Researcher: A tryptophan on a helix marks this site on the target, a polymerase nucleotidyl transferase domain-containing protein. The binder is an antibody Fv, numbered sequentially along each chain.

Target: MAAPVKNLTKDALSKVVTKIVEHFQPEKIILFGSHAWGEPTTYSDVDILVVMDVEGSLIRKEAEISRIARPKLVPMDIIVRTPEQIHYRLKIGDPFIQRIIREGEVLYERRVKEWVAKAEGDY

Starting design: VH: EVQLLESGGGLVQPGGSLRLSCAASGFTFSSGAMSWVRQAPGKGLEWVSSIIGAIDRTYYADSVKGRFTISRDNSKNTLYLQMNSLRAEDTAVYYCARKVRDPSSGGMRTIVWGQGTTVTVSS VL: QAVLTQPASLSASPGASASLTCTLRSGIRVEYYDIYWYQQKPGSPPQYLLRYFIDSLKQQGSGVPSRFSGSKDASANAGILLISGLQSEDEADYYCMILQVPEYVFGGGTKLTVL

Backbone model:
């Protein structure tokens, strides 16, 4: 039997997270849409929000990330927003961004390591 | 309403092993982050391990890496923590935590905690 | 430096208000994190109180009285738990937490004494 669609999506997401983190060092990666809060079909895109600083065109950054990370076998939509844009959109009540933040599944978040080095291993 | 029930704690000698279980009831949910958090006597809360089901990835605090293994069985709606090479400093109450979508909160993701199971590592 | 810093203790009178702070380290901004708050009484597990991101994205724990509320002070880079109308049963340890997925990051806790 071929692998279930669910397993292919998990494999694709895992690879996408790895590629995006390695190449772009984002603040956060959030799964949204039907794969996060609905009942996905075989036609449902996997929807990913990448939160990161961008110096320039968001559209070009989205295209760059999609070229490097987007899988062949799983339809996937990758959008990019800066932390400042997310904060602004939440302040003005953008229902799209609100839903992603409220109901999305965070797949990755950049860790801020403990600065103090001690035998206690502060973490 | 989701309820989490930890089990498998007990008294064990240093170097020994224990397997903790965390069974969910009242609701079946196969995705989302699942975690173990512990509290040593008289101390604060410390994250131990997590699994992110959407990408099948496991993560560990440095203090337990290589000794503890987190896993889950979605068919039984149960999270596990296999603890090997136990040390006195592993003595704690171990809580499981699961991040779930809560329909009563409009689908907002929330964290549900168990009541804890006590692990004592002593000669 | 700890990721989250809480004062070790705080005292307040019955009927007054207590403002418990949870300060994030330099390099991360409180505006971009949900701040979770937990109450723990001696001999009991921690109990979820509330989570606060912004006024339109917050959650009160089940059965938690409305006199518990969350907010943020961006200039201090801190989450705030406000307890108004303090009662003797509010005497407890209070922990803040953020998620830096996959990790749960806890503050050291504040012991609140109601005198």
């Amino acid at each position: 039997m071929a692998a279930p669609v669910k397993n292919l999506t998990k494999d694709a997401l895992s690879k996408v997270v790895t590629k995006i983190v390695e190449h772009f060092q984002p603040e956060k990666i959030i799964l949204f849409g039907s794969h996060a809060w609905g009942e996905p079909t075989t036609y449902s895109d996997v929807d990913i929000l990448v939160v990161m600083d961008v110096e320039g065109s968001l559209i070009r950054k989205e295209a760059e990330i999609s070229r490097i990370a987007r899988p062949k076998l799983v339809p996937m939509d990758i959008i990019v927003r800066t932390p400042e844009q997310i904060h602004y959109r939440l302040k003005i009540g953008d229902p799209f961004i609100q839903r992603i933040i409220r109901e999305g599944e965070v797949l990755y978040e950049r860790r801020v390591k403990e600065w103090v080095a001690k035998a206690e291993g502060d973490y | 309403e989701v309820q989490l029930l930890e089990s498998g704690g007990g008294l064990v000698q240093p170097g020994g092993s224990l397997r903790l279980s965390c069974a969910a009831s009242g609701f079946t949910f196969s995705s989302g982050a699942m975690s173990w958090v512990r509290q040593a006597p008289g101390k604060g809360l410390e994250w131990v391990s997590s699994i992110i089901g959407a990408i099948d990835r496991t993560y560990y605090a440095d203090s337990v890496k290589g000794r503890f293994t987190i896993s889950r069985d979605n068919s039984k709606n149960t999270l596990y923590l296999q603890m090997n090479s136990l040390r006195a400093e592993d003595t704690a109450v171990y809580y499981c935590a699961r991040k779930v979508r809560d329909p009563s909160s409009g689908g907002m993701r929330t964290i549900v905690w168990g009541q804890g199971t006590t692990v004592t590592v002593s000669s | 430096q700890a990721v989250l810093t809480q004062p070790a203790s705080l005292s307040a009178s019955p009927g007054a208000s207590a403002s418990l702070t949870c300060t994030l380290r330099s390099g991360i901004r409180v505006e971009y994190y949900d701040i979770y708050w937990y109450q723990q009484k001696p001999g009991s597990p921690p109990q979820y109180l509330l989570r606060y991101f912004i006024d339109s994205l917050k959650q009160q724990g089940s059965g938690v009285p409305s006199r518990f509320s969350g907010s943020k002070d961006a200039s201090a880079n801190a989450g705030i738990l406000l307890i108004s109308g303090l009662q003797s049963e509010d005497e407890a340890d209070y922990y803040c937490m953020i998620l830096q997925v996959p990790e749960y990051v806890f503050g050291g806790g504040t012991k609140l004494t109601v005198l």

How do they meet?

Modeller: The structures are computed, so every effect on binding is a prediction rather than a measurement. Heavy Arg101 rests against that tryptophan, target Trp37. Heavy CDR2 covers the target helix around Ser14, heavy CDR3 reaches the turn at target Gly104, and light CDR3 lies along the following strand. Light CDR1 and CDR2 face the helix bearing target His87 and Leu90.

Researcher: Is heavy glycine 32 to tyrosine, with light glutamine 100 to alanine, an upgrade over the start?

Modeller: No, it's predicted to be a large downgrade. Originally, the heavy Gly32 backbone in CDR1 hydrogen-bonds to target Glu105, and light Gln100 in CDR3 lies against target Arg111. The variant cannot be placed reliably, so its contacts offer no explanation.

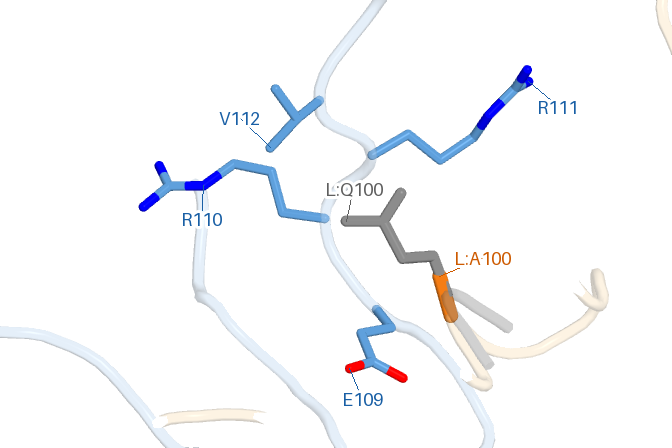
Light glutamine 100 to alanine, overlaid on the earlier pose near target Arg111, with the old side chain gray, the new orange and target residues blue. These views use one predicted model apiece and draw its polar contacts as dashes; a bond that most other predictions lack is treated as absent in the text.

Researcher: Does heavy alanine 33 to asparagine, with heavy arginine 57 to asparagine, improve binding?

Modeller: No, predicted binding is far worse. Heavy Arg57 in CDR2 hydrogen-bonds to target Ser14, its backbone and Thr18, whereas the shorter asparagine keeps only the Ser14 side-chain bond. Heavy Asn33 gains a bond to target Glu105. Lost reach may be the cost, though this trial cannot separate the mutations.

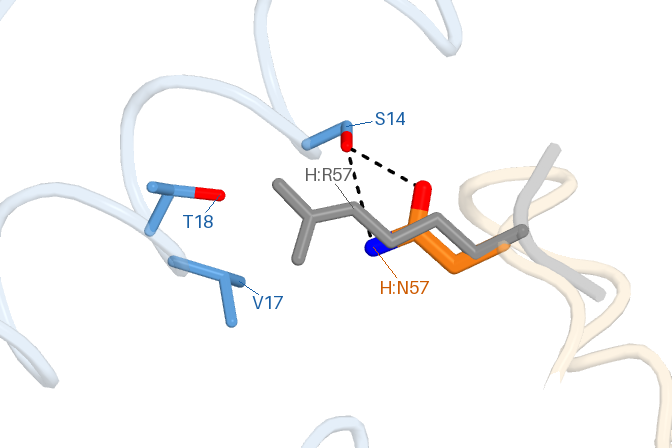
Heavy arginine 57 to asparagine, beside target Ser14, Val17 and Thr18.

Researcher: Rate heavy glycine 53 to proline, with light valine 101 to phenylalanine, as positive, negative or null for affinity.

Modeller: Positive, the prediction says, and both carry forward into the current lead. Light Phe101 extends its packing from target Val106 through Glu109, although the backbone-to-backbone bond with Glu109 disappears. Heavy position 53 only grazes target Lys10 either way, but proline might stiffen CDR2. Either mutation could be responsible.

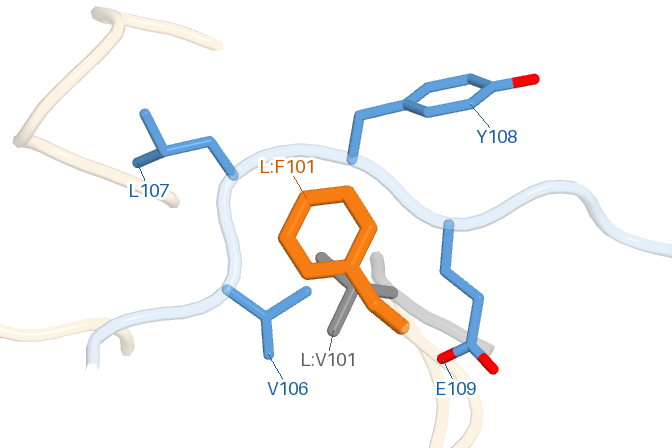
Light valine 101 to phenylalanine, along target Val106 through Glu109.

Researcher: Is this binder improved by heavy alanine 33 to leucine?

Modeller: It appears so in the prediction, and leucine joins the current lead. Alanine brushes target Glu105, while leucine has no lasting target contact. Heavy Ile52 regains packing against target Leu107, though heavy Ile55 loses a bond to target Ser14 and light Phe101 leaves target Tyr108. The benefit may be indirect, through support of the heavy loops.

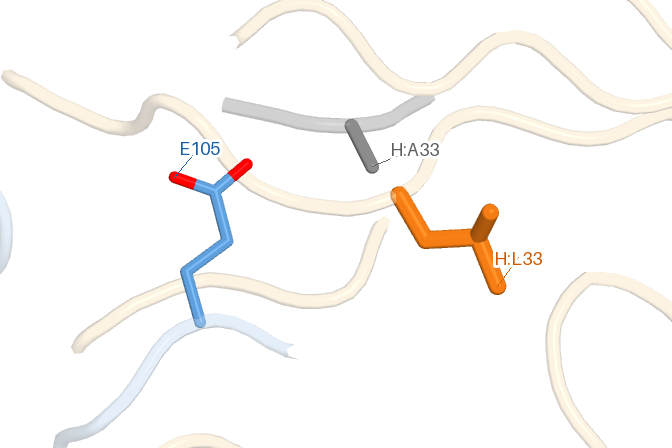
Heavy alanine 33 to leucine, near target Glu105.

Researcher: Is light tyrosine 32 to lysine, with light glutamine 100 to glutamate, an upgrade over the current lead?

Modeller: No, it's modelled as a sideways move, so neither stays. Light position 32 trades aromatic packing against target Pro83 and His87 for a salt bridge to target Glu27. Light Glu100 bonds to the target Val112 backbone, which glutamine only approaches. Bonds to target Glu109 vanish elsewhere, so gains and losses may cancel.

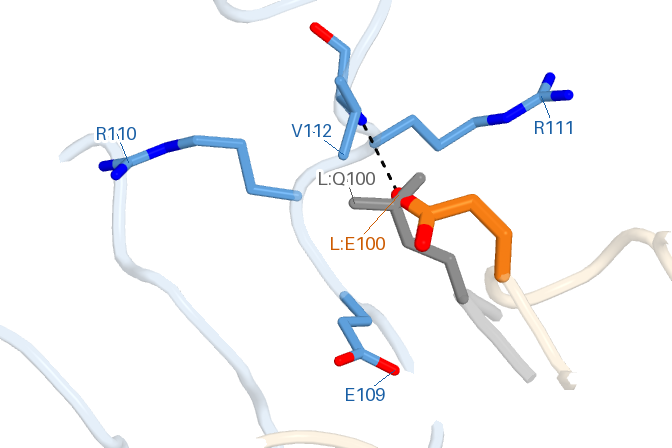
Light glutamine 100 to glutamate, beside target Glu109 through Val112.

Researcher: Does heavy arginine 57 to proline improve binding?

Modeller: No, it makes predicted binding much worse, and no dependable pose emerges. Proline cannot donate arginine's hydrogen bonds to target Ser14 and Thr18, and it restricts the backbone. Together with the asparagine trial, this suggests the helix suits a long donor.

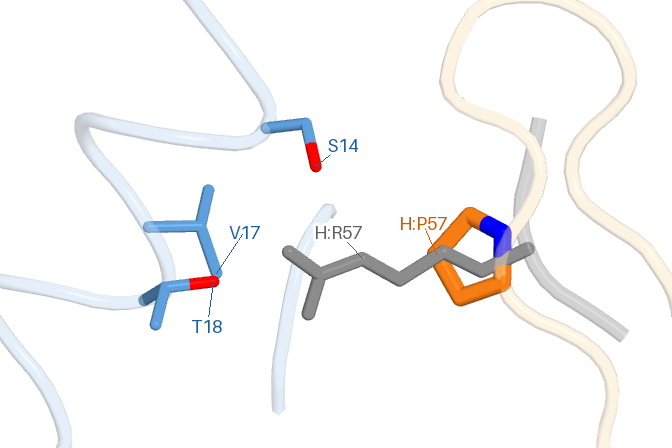
Heavy arginine 57 to proline, near target Ser14 and Thr18.

Researcher: How would you rate heavy isoleucine 52 to proline for affinity?

Modeller: Strongly negative, by prediction. Isoleucine's hydrophobic contact with target Leu107 goes, proline makes no steady replacement, and the pose shifts. Heavy Arg57 loses its bonds to target Ser14, and heavy Arg109 its backbone bond to target Arg102. That spread suggests proline distorts CDR2.

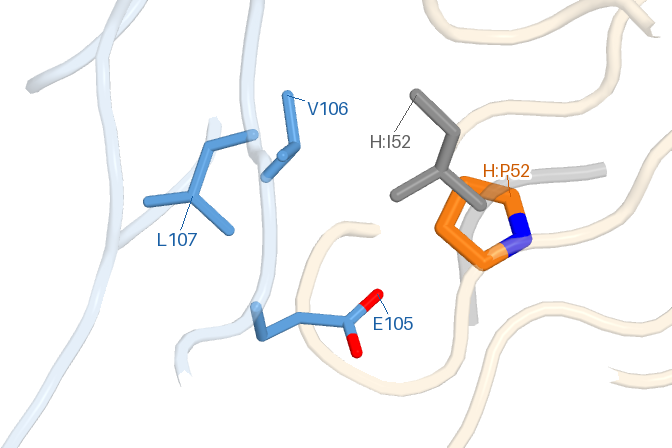
Heavy isoleucine 52 to proline, beside target Glu105 through Leu107.

Researcher: Is the binder improved by heavy arginine 101 to tryptophan, with light phenylalanine 101 to tryptophan?

Modeller: It appears not; computed binding worsens sharply. The heavy tryptophan gives up arginine's packing against target Trp37 and salt bridge to target Glu103, which it merely skims. The light tryptophan spreads beyond target Val106 along the strand. That broader coverage may not repay the lost charge pair, though neither mutation is isolated.

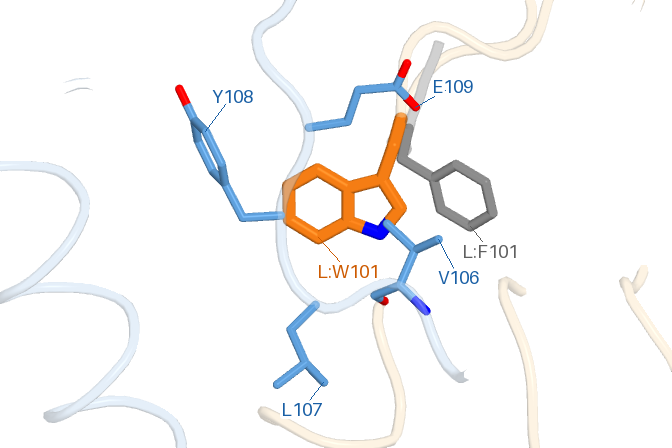
Light phenylalanine 101 to tryptophan, along target Val106 through Glu109.

Researcher: Is heavy phenylalanine 29 to tryptophan an upgrade?

Modeller: No, it's a predicted sideways move, and phenylalanine stays. Neither ring in this CDR1 position holds a target contact. Heavy Ile52 comes off target Leu107 without evident cost, suggesting that proline's damage at heavy position 52 goes beyond that contact.

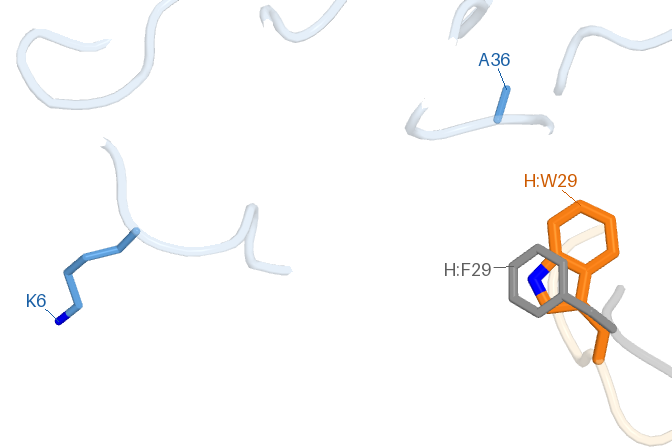
Heavy phenylalanine 29 to tryptophan, with target Lys6 and Ala36.

Researcher: Does heavy arginine 109 to tyrosine, with light isoleucine 28 to tyrosine, improve binding?

Modeller: No, it's computed as roughly neutral, and neither is kept. Heavy Tyr109 still covers target Glu103 through Glu105, but exchanges arginine's bonds to the target backbone for one to Glu105. Light position 28 touches target Val112 either way. New bonds from light Gln100 to target Glu109 and Arg110 may help compensate.

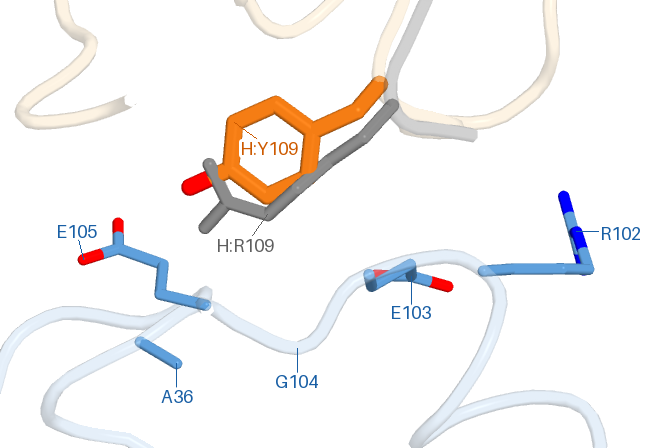
Heavy arginine 109 to tyrosine, beside target Ala36 and Arg102 through Glu105.

Researcher: Rate heavy isoleucine 55 to aspartate, with light phenylalanine 101 to lysine, for affinity.

Modeller: Heavily negative, according to the prediction. In the current lead, heavy Ile55 nestles against target Leu13, Ser14 and Leu107, and light Phe101 against target Val106. Burying charges on these largely nonpolar patches is probably costly, but there is no trustworthy pose to confirm it.

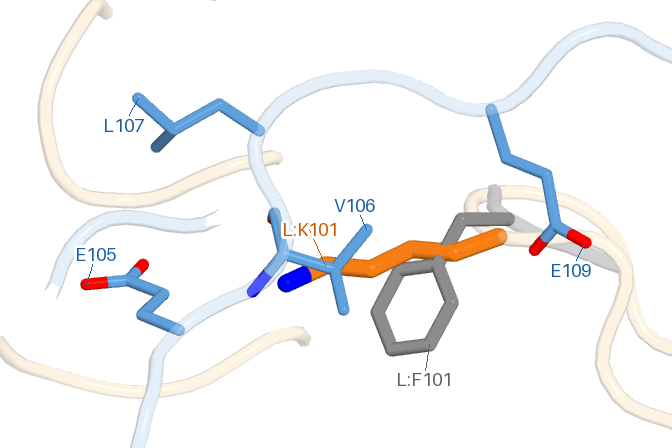
Light phenylalanine 101 to lysine, overlaid on the earlier pose near target Val106 and Glu109.

Researcher: Is the binder improved by heavy alanine 54 to tryptophan, with light isoleucine 54 to tryptophan?

Modeller: It appears not; modelled binding is far worse. Both CDR2 positions gain contacts. Heavy Trp54 presses on target Lys10, Leu13, Glu105 and Leu107, which alanine hardly reaches, and light Trp54 extends from target Leu90 to His87 and Lys91. However, the pose moves, and heavy Ile52 and Ile55 lose earlier packing. The bulk may displace neighbours that already fit.

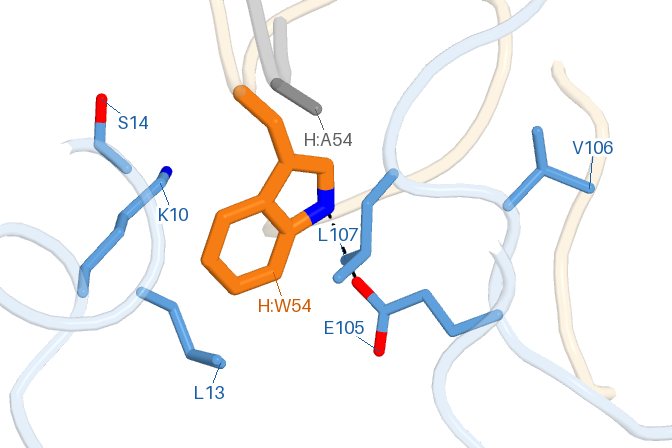
Heavy alanine 54 to tryptophan near target Lys10, Leu13 and Leu107, with the old binder overlaid on the new pose.

Researcher: Is light isoleucine 54 to threonine, with light glutamate 103 to aspartate, an upgrade?

Modeller: No, it's a predicted downgrade. The more polar threonine leaves target Leu90 and just grazes target Gln98. Aspartate, in CDR3, keeps the salt bridge to target Arg111, but the pose shifts and heavy Arg101 loses its bridge to target Glu103. Either lost packing or the shorter acid could move the binder.

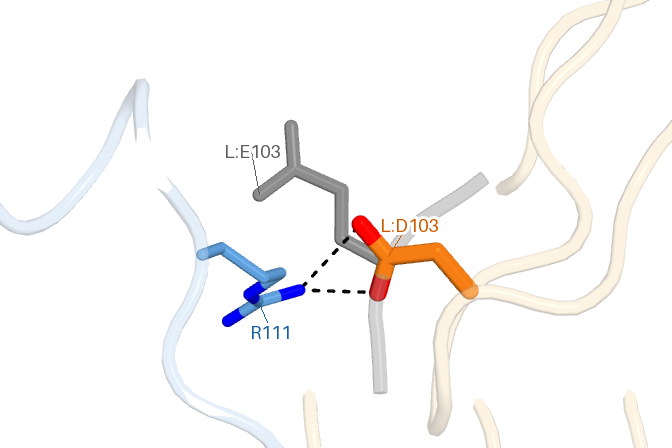
Light glutamate 103 to aspartate, beside target Arg111.

Researcher: Does light phenylalanine 53 to leucine, with light phenylalanine 101 to valine, improve binding?

Modeller: Yes, predicted binding improves, and both enter the current lead. Light Val101, the starting residue, keeps contact with target Val106 and restores the backbone-to-backbone bond with target Glu109, consistent with valine's preference for extended backbones. Light Leu53 sits more loosely on target Leu90 than phenylalanine, while light Leu57 gains packing against target Ile101. The credit cannot be divided.

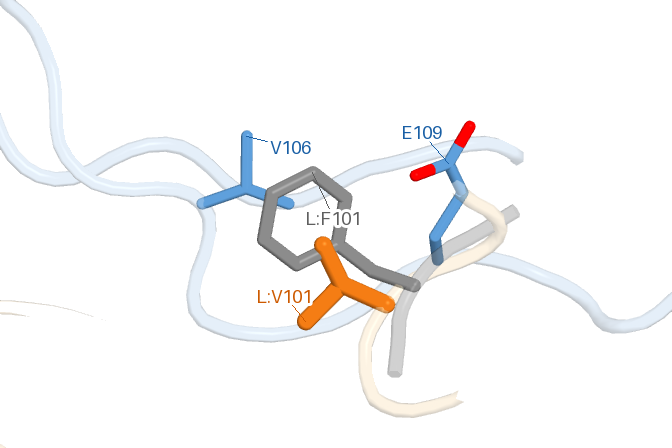
Light phenylalanine 101 to valine, beside target Val106 and Glu109.

Researcher: Rate heavy methionine 108 to phenylalanine, with light glutamate 31 to aspartate, for affinity.

Modeller: Null is the expectation, so the current lead stands. Both heavy side chains lie against target Arg102, and both light acids against target His87. Similar chemistry with the same partners plausibly explains the tie.

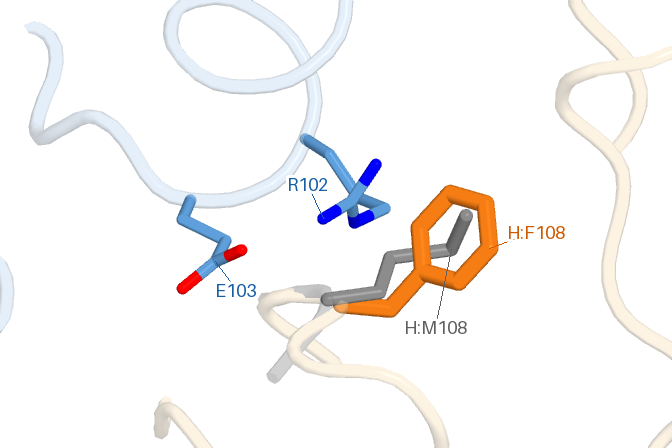
Heavy methionine 108 to phenylalanine, near target Arg102 and Glu103.

Researcher: Is the binder improved by heavy glycine 32 to aspartate?

Modeller: It appears not; predicted binding hardly changes, and glycine stays. Glycine now only brushes target Glu105. Aspartate packs against it but brings like charges together, and those effects may offset each other.

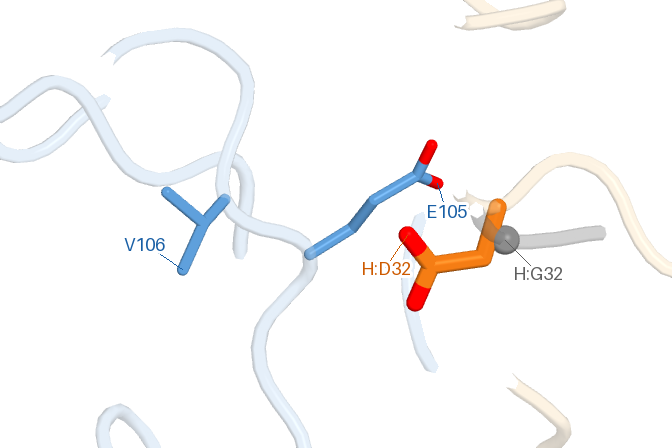
Heavy glycine 32 to aspartate, beside target Glu105 and Val106.

Researcher: Which design ranks best overall?

Modeller: The one carrying heavy alanine 33 to leucine, heavy glycine 53 to proline and light phenylalanine 53 to leucine. It is predicted to bind far better than the start, with a confidently modelled interface.

Final design: VH: EVQLLESGGGLVQPGGSLRLSCAASGFTFSSGLMSWVRQAPGKGLEWVSSIIPAIDRTYYADSVKGRFTISRDNSKNTLYLQMNSLRAEDTAVYYCARKVRDPSSGGMRTIVWGQGTTVTVSS VL: QAVLTQPASLSASPGASASLTCTLRSGIRVEYYDIYWYQQKPGSPPQYLLRYLIDSLKQQGSGVPSRFSGSKDASANAGILLISGLQSEDEADYYCMILQVPEYVFGGGTKLTVL

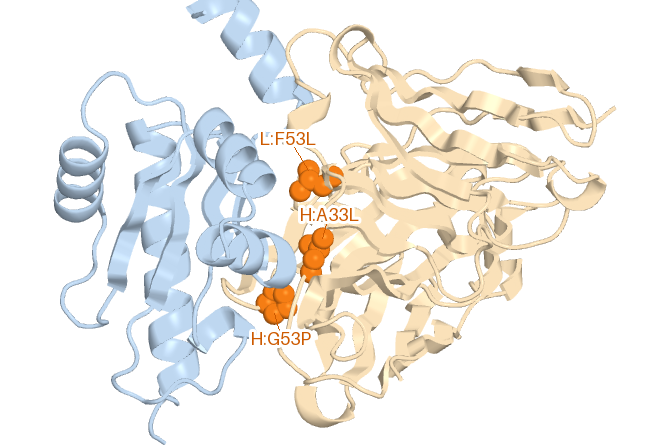
The final complex, with the target pale blue, the binder pale orange and side chains differing from the start as orange spheres.

Researcher: What does this target want from a binder?

Modeller: The predictions favor long, charged side chains at the polar sites: heavy Arg57 for target Ser14 and Thr18, heavy Arg101 for target Trp37 and Glu103, and light Glu103 for target Arg111. Heavy Arg109 holds the turn, though tyrosine appears tolerable there.

They also favor moderate-sized hydrophobic residues: heavy Ile52 and Ile55 around target Leu107, light Ile54 and Leu57 around target Leu90, and light Val101 pairing with the strand. Heavy Leu33 seems to help indirectly, while heavy Pro53 and light Leu53 are supported only by paired mutations.

They disfavor proline at heavy positions 52 and 57. Paired trials also caution against charges on the hydrophobic patches and tryptophans at position 54 of both chains. Extra contacts appear to be worth little when they unseat the existing fit.